The starting design is a nanobody modelled against the acyl-coenzyme A thioesterase THEM4 from Pseudonocardia. Every structure and outcome here comes from computer prediction, with no assay behind it.

Target: MSDGVPDRTAVRREVVTSLGGAIRELAEAFVGSEVPEEVLASAAESVRAVTDQLGAVQRAVDEPAVVDDPAGRIRVFNPVTGLASPLAPPMLLDPRSSDSSCCVGRAVLGLAYEGPLTYAHGGVIAALLDDILGRVASSVARPVVTSKLNVRYRAPVPLRVPLLITGSTEAVAGRHLTLRGTVECESEPGVVLAEAEGRFVVLDARQACALFGPSDLDEIA

Starting nanobody: QVQLQESGGGLVQPGGSLRLSCAASGSIFRIEAMGWYRQDPGKGRELVALILRSGLKTYAGSVKGRFTISRDNAKNTVYLEMSSLKPEDTAVYYCNAGIYLRGAGGYFFWGQGTQVTVSS

Predicted starting complex, target first:
Amino acid sequence: MSDGVPDRTAVRREVVTSLGGAIRELAEAFVGSEVPEEVLASAAESVRAVTDQLGAVQRAVDEPAVVDDPAGRIRVFNPVTGLASPLAPPMLLDPRSSDSSCCVGRAVLGLAYEGPLTYAHGGVIAALLDDILGRVASSVARPVVTSKLNVRYRAPVPLRVPLLITGSTEAVAGRHLTLRGTVECESEPGVVLAEAEGRFVVLDARQACALFGPSDLDEIA
Amino acid sequence: QVQLQESGGGLVQPGGSLRLSCAASGSIFRIEAMGWYRQDPGKGRELVALILRSGLKTYAGSVKGRFTISRDNAKNTVYLEMSSLKPEDTAVYYCNAGIYLRGAGGYFFWGQGTQVTVSS
């Protein structure tokens, strides 16, 4: 709770999260909708008016969002886990799997994420795996960067069911981390639908400075 | 912290009915998903039914047509109406909720479980 000073960032964070959620619900309702064309045309006009309102004051592309806390690693618009992201499924995390060897997430992909007819887009699956592996890597070492992500798709991933995304450390060899991730339906435990191998490199101070500058070392997630 | 409190489990004869309830409390900003899972001894937890905030529902094939999930967003509560119960429905039933916490990220949480036993 606040320390006696109004926390405008926390209040704004809640409002943007509510709006982000509403936009996600709108997207799901729209892509599945079979309402008449005049209803769609009316909806488009309403959405355009909202877009104009939100567009009235914009941060620059290189300016961090005021609701983020780089030191605290709050990224509210992350397209995988962001509380306020209109693009996130979202993937929610198991708080009990916070040790350095494992991280577990769950996501339900609606129709907005359809790729092959009735199944999730492979690129969305890769994004879930990339995010979960990055979280495992960051819990083992910082700063760390992805050097390679290999995804194998073993079976189609269904929409509108809970998916379990698991990441774990496979090997640590010096500054090199090899991580493994899997995607399963929670309704069919043990049946791996997609898997990934991620390779990450732990940067020393010299390398981190060369890539990100001295002040950005804590920003690698 | 978040707590999920289940109720409504018990012993019932085949063909009978039960209604499970689960209420979420704590530092909750918004609940995205609520659902019910069940666990046979020696096995992992399996989805029974899930309901998103939008009202979208998903059921396991083995319970479709017999179980109905619903939620009350004002009370942060999810319900499972179970009818035509069979001995194979015997399990510990766990509530699960995907929750955005105030001032923190989005996580999923488990209840402690409630026993459902279907036997003559």

Numbering runs sequentially along each chain, not by an antibody scheme. The nanobody's CDR3 lies along target residues L92 to P95, CDR1 meets the helical stretch from E14 to E25, and CDR2 and the framework cover V108, R160, P162 and E186. Each step changes the incumbent, the best nanobody so far, and is compared with it.

## Step 1: E32I/L56S

E32 in CDR1 grazes target R24, and L56 in CDR2 rests against target R160. Predicted affinity is compromised, so the starting design stays. The variant cannot be placed reliably, leaving it unclear whether the lost charge or the lost leucine surface matters.

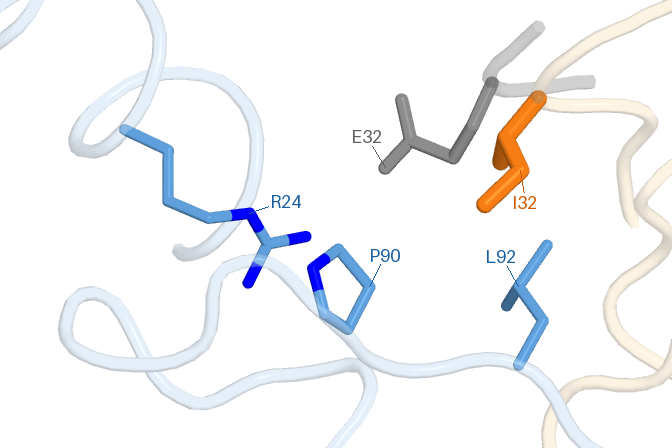
E32I near target R24, P90 and L92, with the old side chain gray, the new one orange and target residues blue. The close-ups each come from a single predicted structure, whose polar contacts are dashed; the description keeps to bonds found in a majority of the models.

## Step 2: R102H/F108W

In CDR3, R102 forms a salt bridge with target E14. F108 contacts target L92, L93, D94, G105 and R106, and shares a backbone hydrogen bond with L93. The pair is a predicted loss for binding and is dropped.

H102 only hydrogen-bonds to E14. W108 keeps the backbone bond and adds one to L92, but lies against just L92 and R106. The nanobody's Y100 also loses target T17 and R24. A weaker charge pairing or an oversized ring could be responsible.

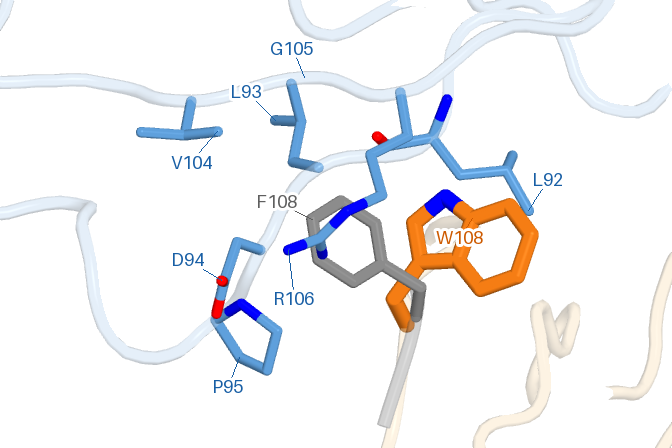
F108W with target L92 to P95 and V104 to R106.

## Step 3: L50V/F108Y

L50 in CDR2 touches target P162, while F108 sits between the target's L92 loop and R106 strand. Binding is expected to get weaker, and the incumbent holds. No dependable pose emerges; valine's shorter reach and tyrosine's hydroxyl are both suspects.

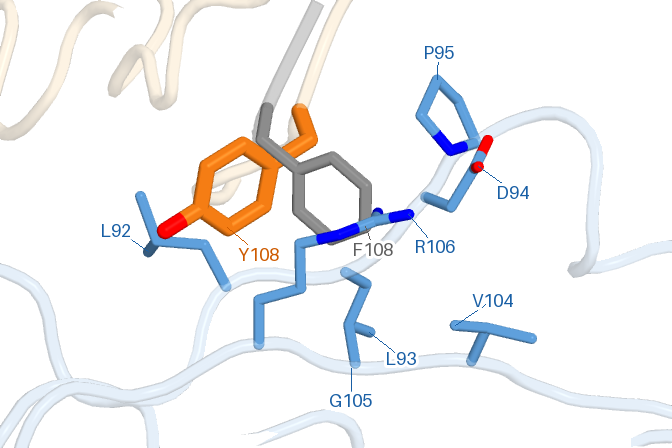
F108Y beside target L92 to P95 and V104 to R106.

## Step 4: T58I/F108H

T58 in CDR2 hydrogen-bonds to the backbone of target R160, and F108 occupies its site by L93. Modelled affinity is severely compromised, and the pair is discarded. The pose is uncertain, though isoleucine cannot make threonine's side-chain bond and histidine is less hydrophobic than phenylalanine.

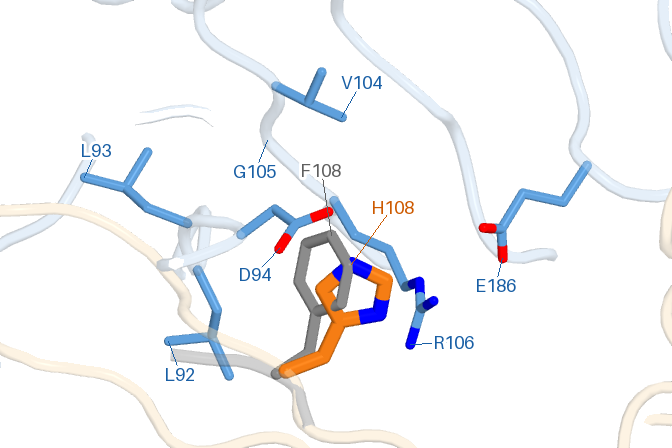
F108H laid onto the earlier design's pose, near target L92 to D94, V104 to R106 and E186.

## Step 5: G103D/A104G

In CDR3, G103 has no consistent partner and A104 just brushes target L83. This is a predicted gain for binding and becomes the incumbent.

Both new residues lightly touch target R13 and I74, G104 still brushes L83, and the nanobody's R53 gains a salt bridge with target E25. Aspartate may suit the nearby arginine, or glycine may let the loop settle.

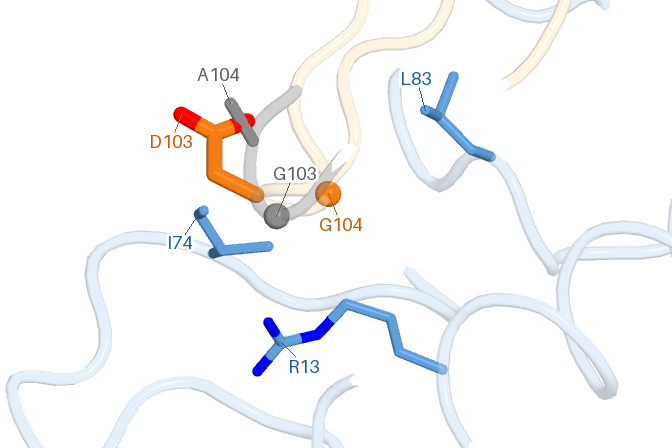
G103D/A104G with target R13, I74 and L83.

## Step 6: S54D

S54 in CDR2 makes no lasting contact with the target. The predicted effect is stronger binding, so S54D is carried forward. D54 has no steady partner in this model either, and the R53 salt bridge to target E25 disappears, so the contacts don't explain the gain.

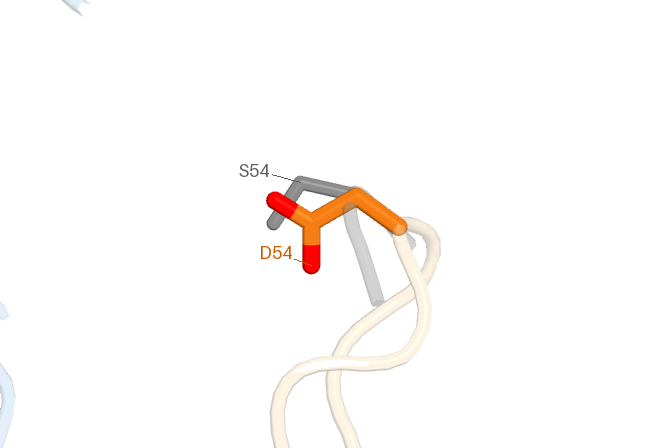
S54D, with no target residue close enough to be drawn.

## Step 7: Y100H/G106N

Y100 in CDR3 contacts target T17, L83, P90 and L92 and hydrogen-bonds to R24. G106 pairs its backbone with target L93. Computed affinity falls sharply, and the incumbent stays. There is no trustworthy pose, but a side chain at 106 might disturb that pairing, or histidine might suit the largely nonpolar patch poorly.

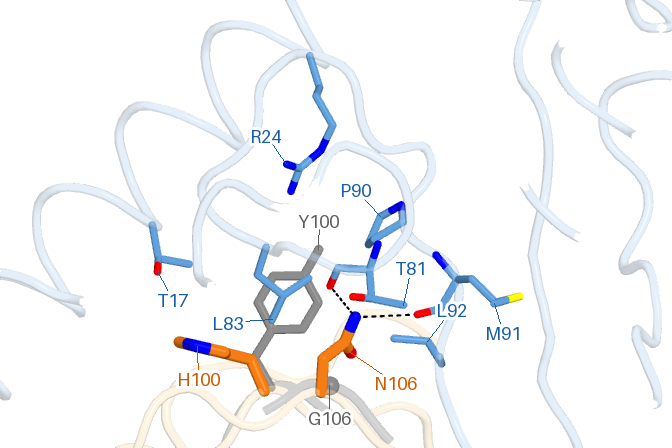
Y100H/G106N among target T17, R24, T81, L83 and P90 to L92.

## Step 8: F29Y/F108Y

F29 in CDR1 lies against target E14 and T17, and F108 by now also reaches target V104. The pair is a large predicted loss for binding and is set aside.

Both tyrosines keep the old contacts except V104, and the nanobody's D54 even gains a salt bridge with target R160. The contacts hardly explain the drop, though burying a hydroxyl may be costly.

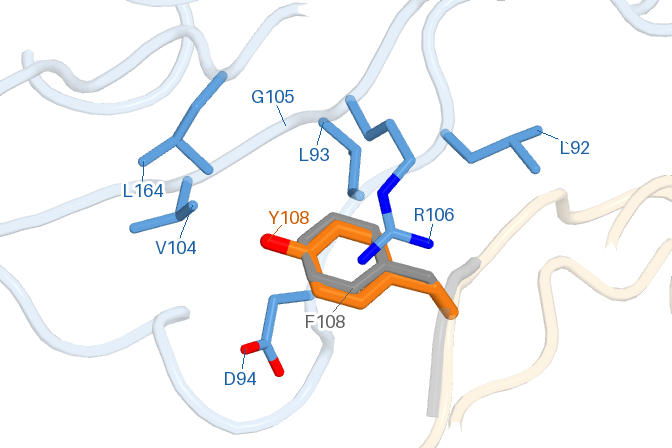
F108Y with target L92 to D94, V104 to R106 and L164.

## Step 9: G106P

G106 holds CDR3 to target L93 through a backbone hydrogen bond. Binding is expected to get much weaker, so glycine stays. The model finds no convincing placement. Proline lacks an amide hydrogen and restricts backbone angles, and either could break the pairing.

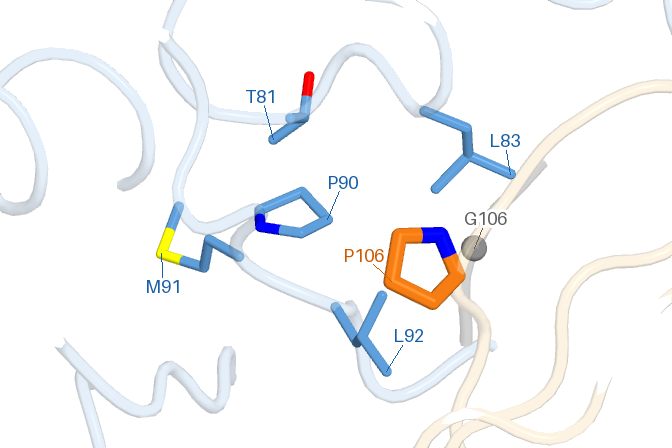
G106P laid onto the earlier design's pose, near target T81, L83 and P90 to L92.

## Step 10: L56Y

L56 leans on target R160. Predicted affinity is essentially unaltered, and leucine is retained. Y56 touches the same arginine, with small contact gains and losses elsewhere. Either side chain probably offers enough surface for R160 to lie against.

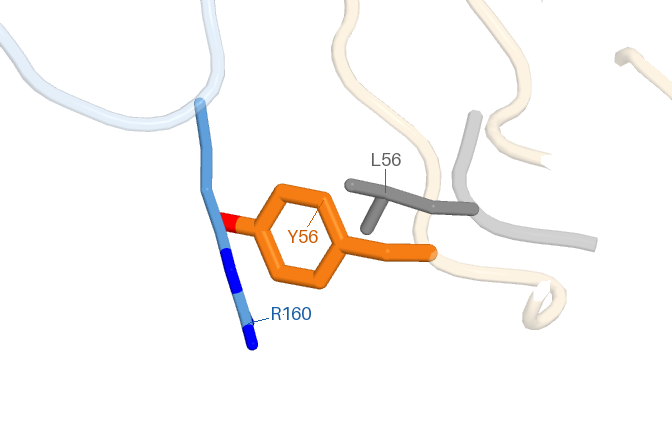
L56Y beside target R160.

## Step 11: R30Y/F108E

R30 in CDR1 now sits near the like-charged target R24, while F108 bridges the target's loop and strand. This is a heavy predicted loss for binding, and neither change is kept. The pose is unresolved. Glutamate would put a charge beside target L92, L93 and D94, a plausible penalty, though R30Y may contribute.

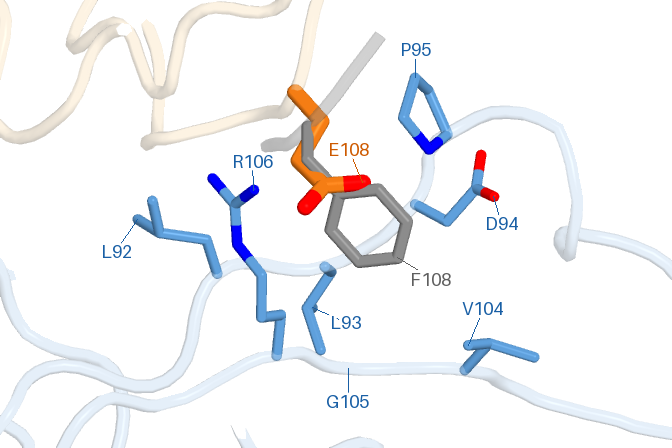
F108E with target L92 to P95 and V104 to R106.

## Step 12: Y100E/F108Y

Y100 spans target T17, R24, L83, P90 and L92, and F108 fills the neighboring site. The predicted effect is far weaker binding, so the incumbent remains. E100 touches only L83, and Y108 again misses V104. A carboxylate against leucine seems unfavorable, but the hydroxyl at 108 could also be the cause.

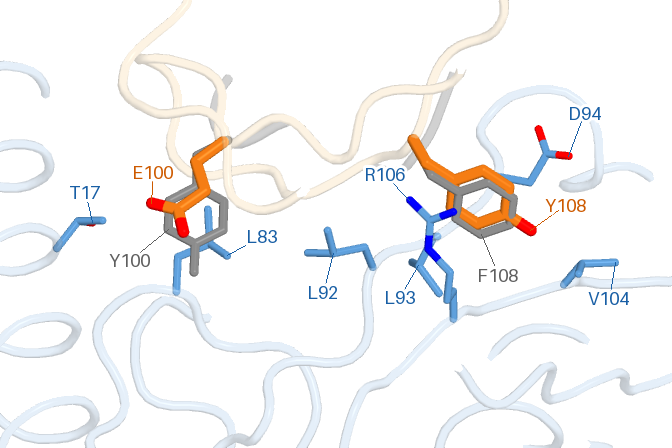
Y100E/F108Y near target T17, L83, L92 to D94, V104 and R106.

## Step 13: T58I/Y100V

T58 now only skims target R160, while Y100 keeps its broad footprint around target L83. Predicted affinity is improved, making this the incumbent.

I58 settles against target P162, and V100 touches only L83. The nanobody's R30 gains a hydrogen bond to the backbone of target T17, and its E46 meets target P189. Compact hydrophobic side chains may seat the nanobody better, though neither change is tested alone. The result also suggests that F108H drives the loss in step 4.

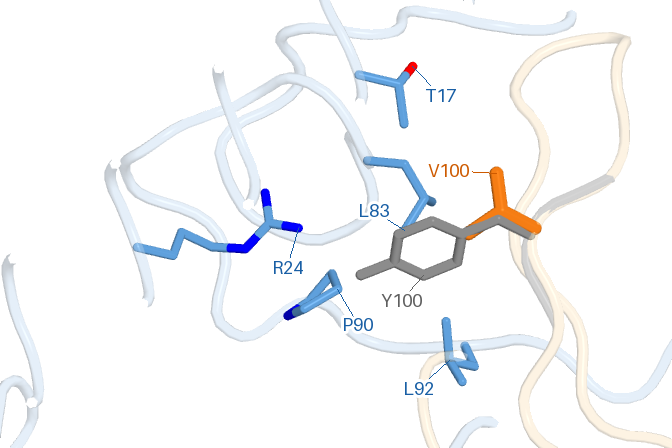
Y100V with target T17, R24, L83, P90 and L92.

## Step 14: V100P/Y107H

V100 contacts target L83, and Y107 in CDR3 covers target L93 and P95. The pair is a large predicted loss for binding and is dropped.

Both replacements keep those partners and I58 gains target V108, but the new R30 and E46 contacts vanish, as does a backbone bond from framework L47 to target E186. Proline may reshape CDR3, or histidine may cover the nonpolar surface less well.

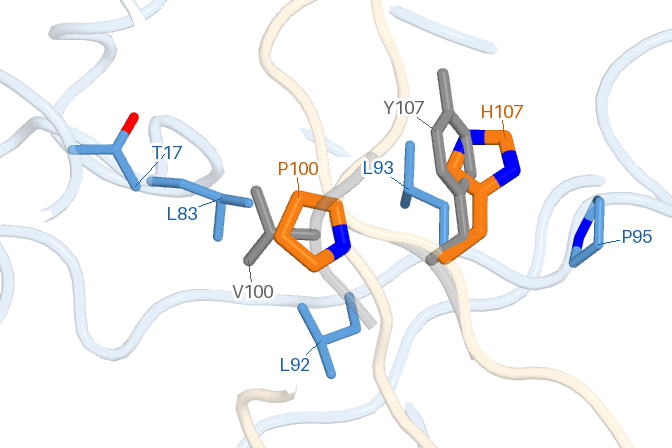
V100P/Y107H near target T17, L83, L92, L93 and P95.

## What the predictions favor

The best design comes from step 13 and carries S54D/T58I/Y100V/G103D/A104G. Its interface is confidently modelled, and it is predicted to bind far better than the start.

Final nanobody: QVQLQESGGGLVQPGGSLRLSCAASGSIFRIEAMGWYRQDPGKGRELVALILRDGLKIYAGSVKGRFTISRDNAKNTVYLEMSSLKPEDTAVYYCNAGIVLRDGGGYFFWGQGTQVTVSS

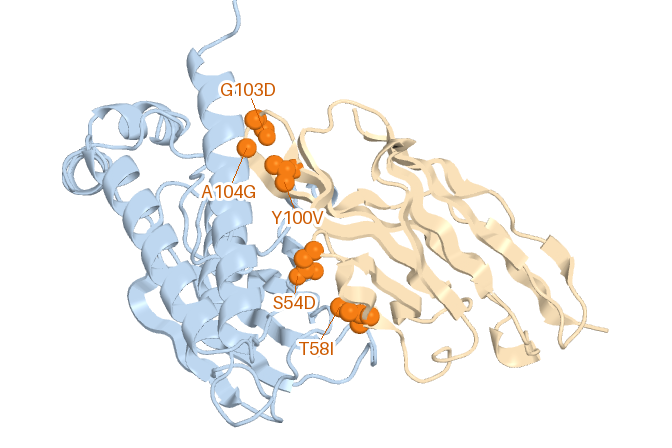
The final complex, with the target pale blue, the nanobody pale orange and side chains that differ from the start as orange spheres.

The core appears to be CDR3, where G106 and F108 both pair their backbones with target L93. The predictions favor keeping glycine at 106, avoiding proline there, and keeping phenylalanine at 108. Every variant with W, Y, H or E at 108 fares worse, although each carries a second change.

Around that core, the favored design offers nonpolar side chains to nonpolar target surfaces: V100 to L83, Y107 to L93 and P95, and L47, L50 and I58 to P162. Position 100 needs no aromatic ring, but variants with H, E or P there all lose ground, again in paired changes. Position 56 accepts leucine or tyrosine against target R160.

At the rim, the predictions favor keeping R102 opposite target E14, D103 and G104 together near target R13 and I74, and D54, whose benefit remains unexplained.